User: How can an antibody grip a patch where small nonpolar side chains lie among hydroxyls and acids? The target is a bacterial DUF2190 domain-containing protein.

Target: MSTTLKNISVYNPGQDITGEAGGSITARTFLKINGNRTGGGNINVVTATAAGRVCGVAANDAASGELVTIARGNSRVVKVTTAGIVVAGAEVEVGSAGKAVTLDAGVAVGYAITGAASGADAEISLY

Starting antibody Fv: VH: EVQLVQSGAEVKKPGSSVKVSCKASGGSSDYPYISWVRQAPGQGLEWMGAIDIPNGYTNYAQKFQGRVTITADESTSTAYMELSSLRSEDTAVYYCAREDHDVRTLAYWGQGTLVTVSS VL: NFMLTQPHSVSESPGKTVTISCTRSSGSFEFYYFQWYQQRPGSAPTTVIYEFSKRASGVPDRFSGSIDSSSNSASLTISGLKTEDEADYYCQSRDNPTKYTVFGGGTKLTVL

Computed backbone of the complex, before any changes:
Amino acid sequence: MSTTLKNISVYNPGQDITGEAGGSITARTFLKINGNRTGGGNINVVTATAAGRVCGVAANDAASGELVTIARGNSRVVKVTTAGIVVAGAEVEVGSAGKAVTLDAGVAVGYAITGAASGADAEISLY
Amino acid sequence: EVQLVQSGAEVKKPGSSVKVSCKASGGSSDYPYISWVRQAPGQGLEWMGAIDIPNGYTNYAQKFQGRVTITADESTSTAYMELSSLRSEDTAVYYCAREDHDVRTLAYWGQGTLVTVSS
Amino acid sequence: NFMLTQPHSVSESPGKTVTISCTRSSGSFEFYYFQWYQQRPGSAPTTVIYEFSKRASGVPDRFSGSIDSSSNSASLTISGLKTEDEADYYCQSRDNPTKYTVFGGGTKLTVL
């Protein structure tokens, strides 16, 4: 028994996707969408702005124009470098340079499975 | 680097109001959380309240609730603190201070504004 | 809300070590931001320690901070005291859920 699907997923749940860096990107920092796909067809991303929305977490370092692997997917647990203290069990938002901080007035982007002092990595369950 | 420049010293009579300004310049595009802290002569620091400028949320110390109003003008990057029903014990230096978004310290302080309440 | 209690004054000789305590009246420090500020006469305060134990930029290694969760207190320790360390020191914290902010009463450090 088969059905022809008219709306096929562009990306599967939890699948890493490839982006193109619109500027310098550091692994284990949050990313945001930087506009439409690039001329090469890649998802256009930059480091996320403080308190803002995200599209995932960088899996590798990338210079402008280089490819970056985007770790994403609801309930996926990834390491994110912290810019301020992150308490285990607390929700997190984006701090400076795409790093995690404990949620204050910004957009919640996940919650901490493990906490960290500022500058260390925390394990974040992504929303 | 963030700089906070406050309005000049004021002399006020008891029962009047004072409005102190705090203009921010430099620094990142992050929206500031500005606190107001006063210090009477020979006394310690006393937090009065704060404003989160992007959403306008304010929080006041219980001691000042009803007498203090903190506002902001995003277009000029200026925060204001107004204290009403002034008494002689309100004579103090009034500071504005901006939080660092990451570590939530009061990292940047204005030069202070002396308000003298005398009859 | 909560209070932070500091000794009013402490004094010690140059080269020695001093510890300034800060005790929170209610609630646990584990969920609160915590700083130490230094204030010299006629000047605005400056940050010395943040997150209980991290030194702000430009602060000498002889300044250190610690926490004792069991006694609900934090400490600022200054070793190798210099006359330039003579200042008022304030602890400061805020309640994470409410963002209500509290300063300690301040401690005058005299270097004799």

Expert: It must cover nonpolar surface while replacing the hydrogen bonds that buried polar groups lose to water. All structures and outcomes here are computed, not measured. H: and L: mark the antibody's heavy and light chains, target residues have no prefix, and numbering is sequential along each chain. Each trial modifies the reference, the best design so far.

User: What does H:D102P/L:Y50E do?

Expert: H:D102, in CDR-H3, hydrogen-bonds to S96 and rests against A83 and V101; framework residue L:Y50 grazes S118. The pair is predicted to impair binding, leaving no reliable pose. Proline probably cannot replace aspartate's hydrogen bonds.

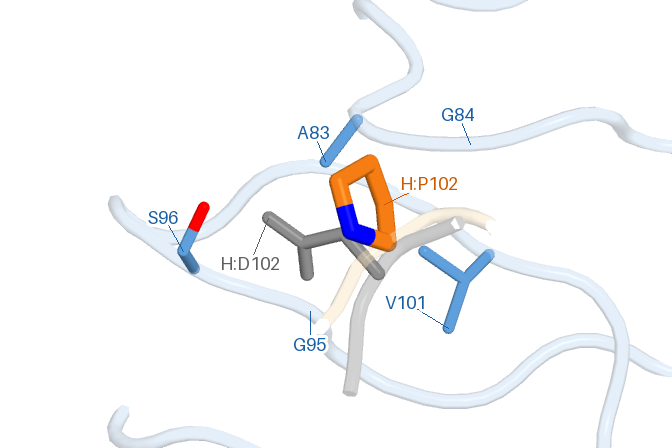
H:D102P overlaid on the reference pose near A83 and S96, with the old side chain gray, the new orange and target residues blue. Here and below, any dashes link polar atoms that lie close in one sampled model; the text counts only contacts that most of the models share.

User: And H:H101L/L:E51Q?

Expert: H:H101, in CDR-H3, hydrogen-bonds to E93; L:E51, in CDR-L2, touches I85 and hydrogen-bonds to S118. The modelled interaction gets weaker. New contacts are uncertain, but leucine's inability to hydrogen-bond with E93 may contribute.

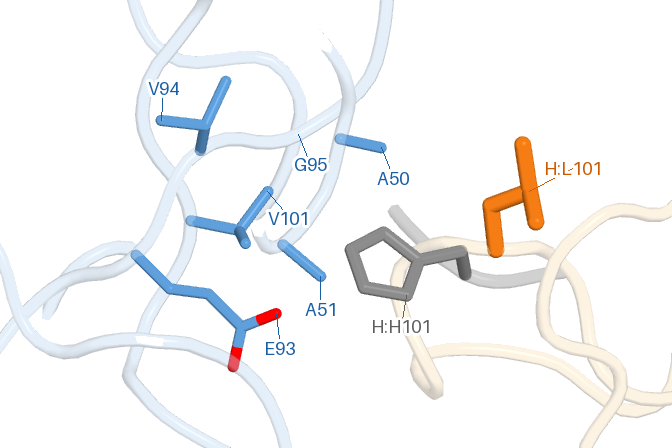
H:H101L overlaid on the reference pose near A50 and E93.

User: What about H:D102A/H:R104Y?

Expert: H:D102 bonds to S96, while nearby H:R104 bonds to the T102 backbone and forms a salt bridge with the target's D104. This variant is expected to be a weaker binder. Its placement is unclear; removing both charged groups plausibly costs those links.

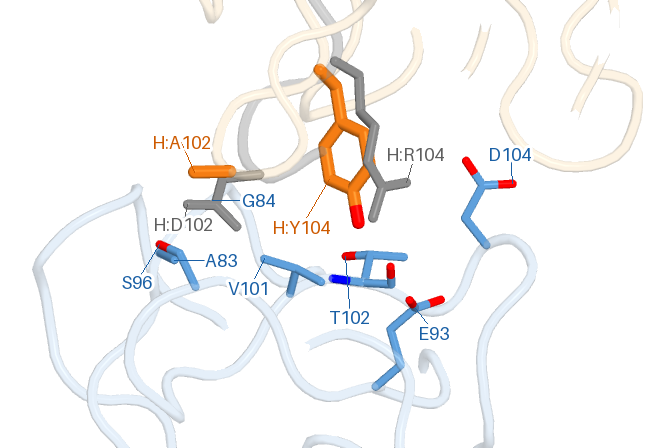
H:D102A/H:R104Y overlaid on the reference pose near S96, T102 and D104.

User: How does L:S28G/L:Y33N fare in CDR-L1?

Expert: L:S28 has no consistent contact, and L:Y33 lies against I85. The swaps are predicted to impair binding. No dependable pose emerges, but asparagine probably covers isoleucine less well than a ring does.

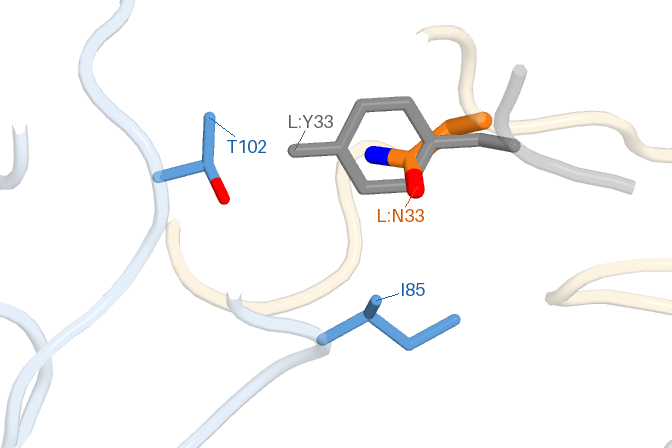
L:Y33N with I85 and T102.

User: And H:H101I/H:R104K?

Expert: Histidine bonds to E93, arginine to T102 and D104. The modelled interaction gets weaker, with the geometry unresolved. Lysine keeps the charge, so the cost may lie in losing arginine's forked hydrogen-bond donor, histidine's polar ring, or both.

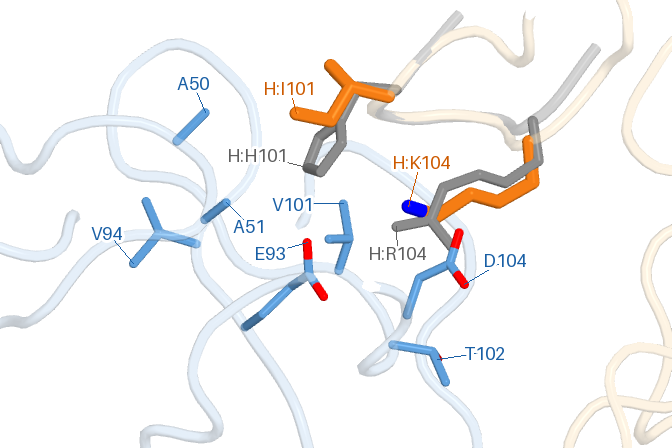
H:H101I/H:R104K with E93, T102 and D104.

User: What follows from H:D102M/L:K54Y?

Expert: Both original residues hydrogen-bond to serines: H:D102 to S96, and L:K54, in CDR-L2, to S118. A weaker binder is expected. The new side chains cannot be placed reliably, though both serine contacts may suffer.

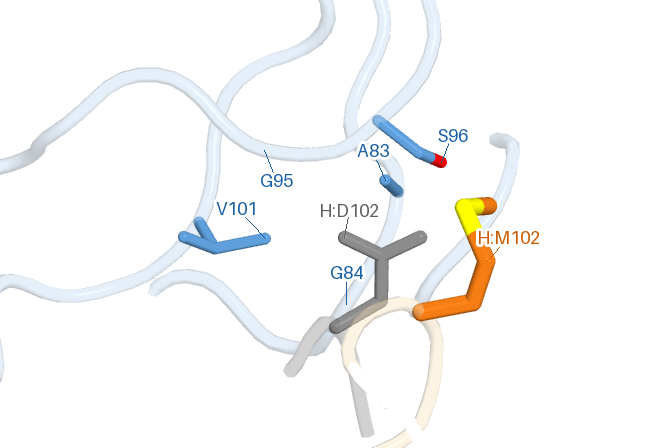
H:D102M overlaid on the reference pose near A83 and S96.

User: What about two amides, H:D102N/H:R104N?

Expert: They replace the charged partners of S96, T102 and D104. This is predicted to impair binding. Contacts are uncertain, but polarity alone seems insufficient at one or both positions.

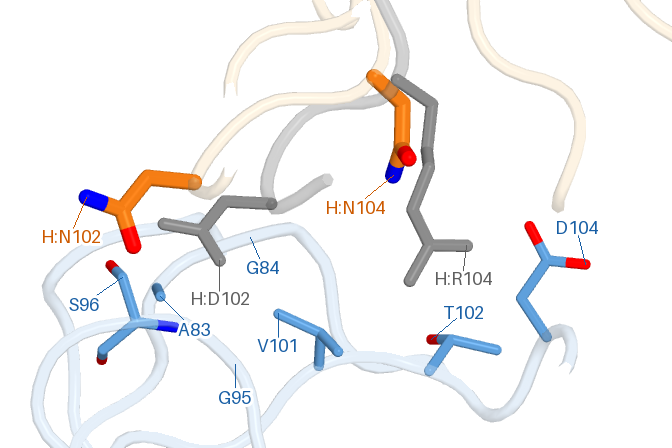
H:D102N/H:R104N overlaid on the reference pose near S96, T102 and D104.

User: And H:P32L/L:N96Y?

Expert: H:P32, in CDR-H1, makes no stable contact; L:N96, in CDR-L3, brushes T102. The modelled interaction gets stronger, and this becomes the reference. L:Y96 settles against V87, A90 and T102, while H:L32 still lacks a steady partner. The ring probably buries more nonpolar surface, though neither swap is tested alone.

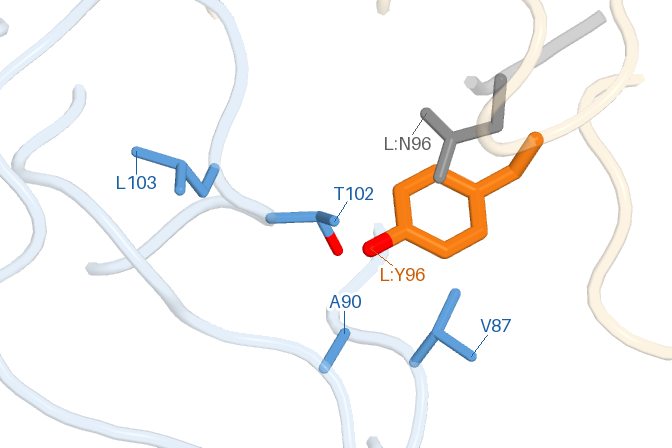
L:N96Y with V87, A90 and T102.

User: From there, what does H:H101F/H:V103T do?

Expert: H:H101 leans on and bonds to E93, and H:V103 skims A83. The variant is expected to be a much weaker binder. Its pose is uncertain, but phenylalanine offers a ring without hydrogen bonding, probably a poor match for E93.

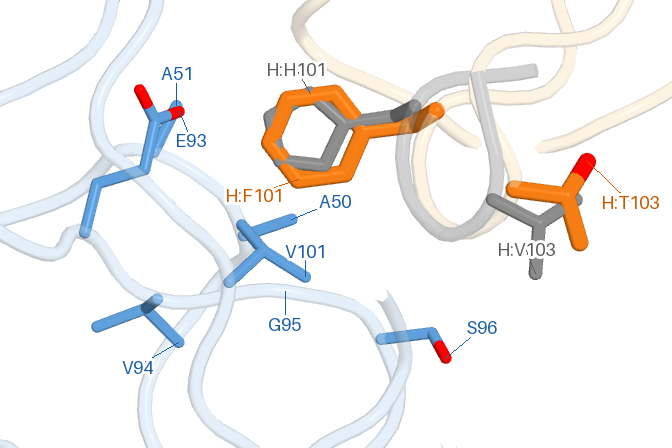
H:H101F/H:V103T with A50, E93 and S96.

User: And H:D102E/L:Y96F?

Expert: H:D102 meets A83 and S96; L:Y96 covers V87, A90 and T102. The modelled interaction gets far weaker, with no trustworthy arrangement. Glutamate may be too long for the S96 bonds, or the tyrosine hydroxyl may matter.

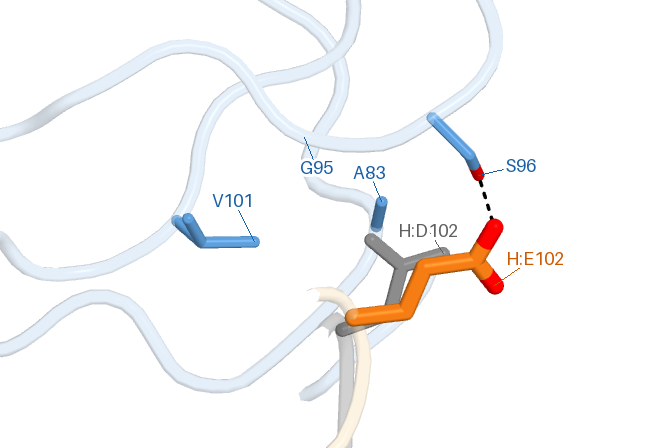
H:D102E with A83 and S96.

User: How about H:R104S/L:E51D?

Expert: H:R104 contacts T102 and D104, and L:E51 contacts I85 and S118. These swaps are predicted to impair binding greatly. Placement is unresolved, but the shorter side chains may fall short of their partners.

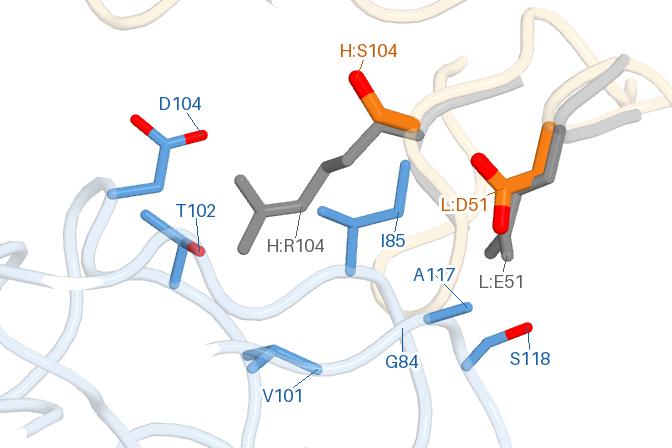
H:R104S/L:E51D overlaid on the reference pose near I85, D104 and S118.

User: What happens with H:N55M/L:E51K?

Expert: H:N55, in CDR-H2, grazes A105, while L:E51 bonds to S118. A much weaker binder is expected. No clear pose results; lysine cannot accept hydrogen bonds as glutamate does, and might repel L:K54.

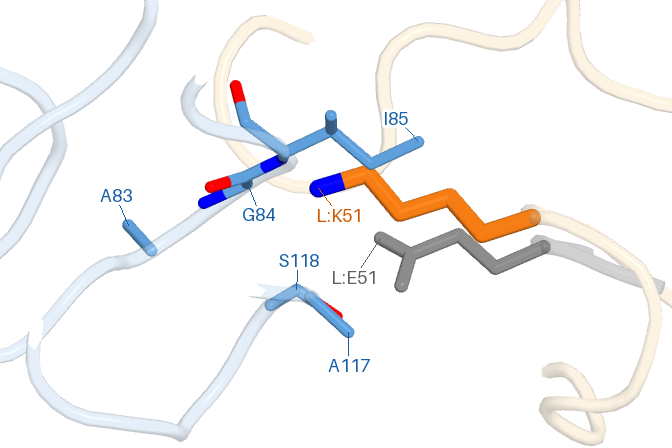
L:E51K overlaid on the reference pose near I85 and S118.

User: And H:D30V/H:D102F?

Expert: H:D30, in CDR-H1, just reaches A50; H:D102 holds S96. The modelled interaction gets much weaker. New contacts are unknown, but a bulky nonpolar ring probably suits the S96 site poorly.

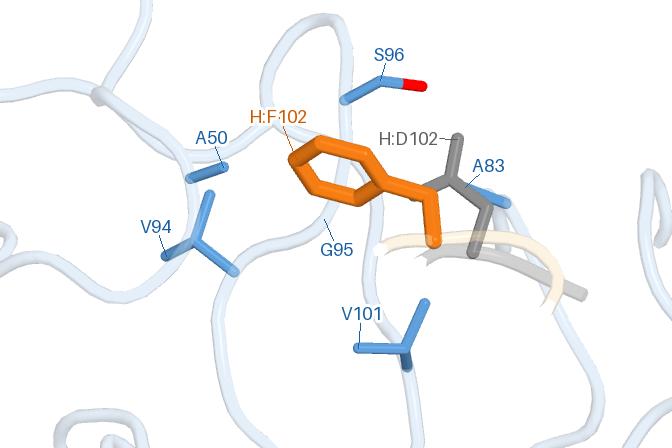
H:D102F overlaid on the reference pose near A83 and S96.

User: What about L:F31I/L:E51W?

Expert: L:F31, in CDR-L1, brushes I85, and L:E51 meets I85 and S118. The pair is predicted to impair binding. The geometry is uncertain, though tryptophan likely forfeits glutamate's bond to S118.

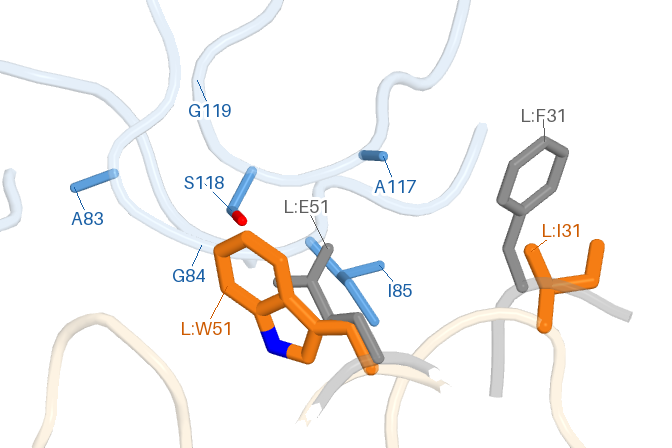
L:F31I/L:E51W overlaid on the reference pose near I85 and S118.

User: And H:Y33R/L:Y32F?

Expert: H:Y33, in CDR-H1, has no lasting contact; L:Y32, in CDR-L1, skims I85. This is predicted to improve binding greatly and becomes the reference. L:F32 now rests against I85, and H:H101 shifts its packing from E93 to A50 while keeping the E93 hydrogen bond. Losing the hydroxyl may let the ring sit closer to isoleucine. H:R33 has no steady partner, so direct contacts cannot explain any share it has in the gain.

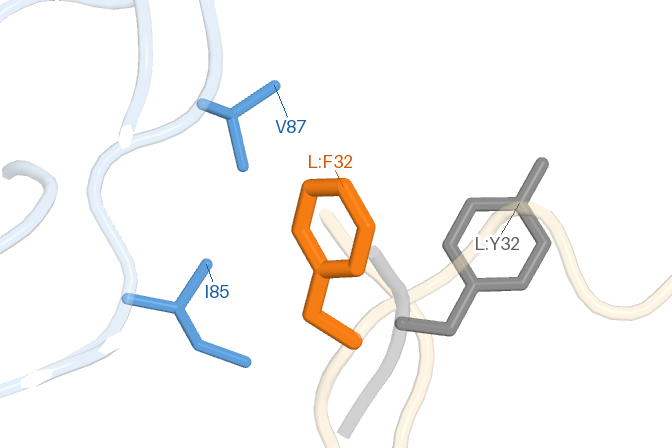
L:Y32F with I85 and V87.

User: What does H:D30G/H:D102S do?

Expert: H:D30 lightly touches A50 and A51; H:D102 still contacts A83 and bonds to S96. The modelled interaction gets far weaker. No firm pose emerges, but serine, short and neutral, probably cannot reproduce aspartate's bonds.

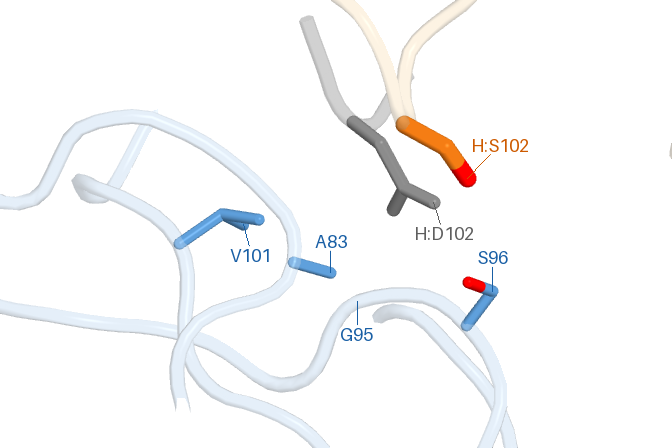
H:D102S overlaid on the reference pose near A83 and S96.

User: Which design is best overall?

Expert: The one carrying H:P32L/H:Y33R/L:Y32F/L:N96Y: VH: EVQLVQSGAEVKKPGSSVKVSCKASGGSSDYLRISWVRQAPGQGLEWMGAIDIPNGYTNYAQKFQGRVTITADESTSTAYMELSSLRSEDTAVYYCAREDHDVRTLAYWGQGTLVTVSS VL: NFMLTQPHSVSESPGKTVTISCTRSSGSFEFFYFQWYQQRPGSAPTTVIYEFSKRASGVPDRFSGSIDSSSNSASLTISGLKTEDEADYYCQSRDYPTKYTVFGGGTKLTVL

It is expected to be a much stronger binder than the start, with moderate confidence in its predicted interface.

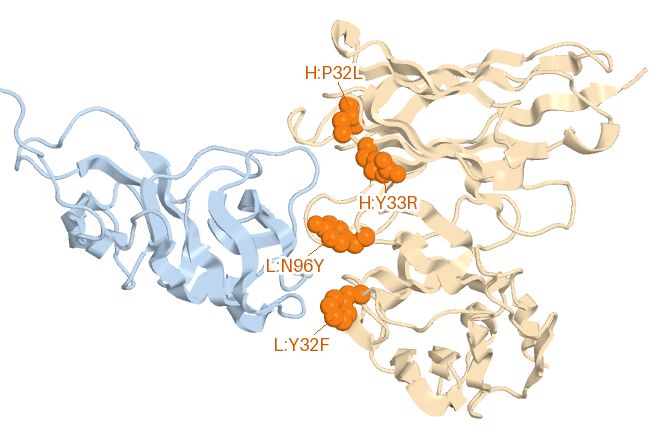
The final complex, with the target pale blue, the binder pale orange and side chains changed from the start as orange spheres.

User: What does this target want from a binder?

Expert: The predictions favor closely fitted polar contacts with aromatic packing beside them. In CDR-H3, that means H:H101 bonding to E93, the short acid H:D102 to S96, and H:R104 to T102 and D104. The positive L:R94 and L:K99 also pair with D104, and H:Y31 hydrogen-bonds to it, while L:E51 and L:K54 hold S118. Rings suit the nonpolar surface: L:F32 and L:Y33 on I85, and L:Y96 on A90 and T102.

The predictions argue against replacing H:H101, H:D102, H:R104 or L:E51, even with similar residues, although paired swaps leave each one's share uncertain. They favor keeping that network and building packing from positions that only graze the target.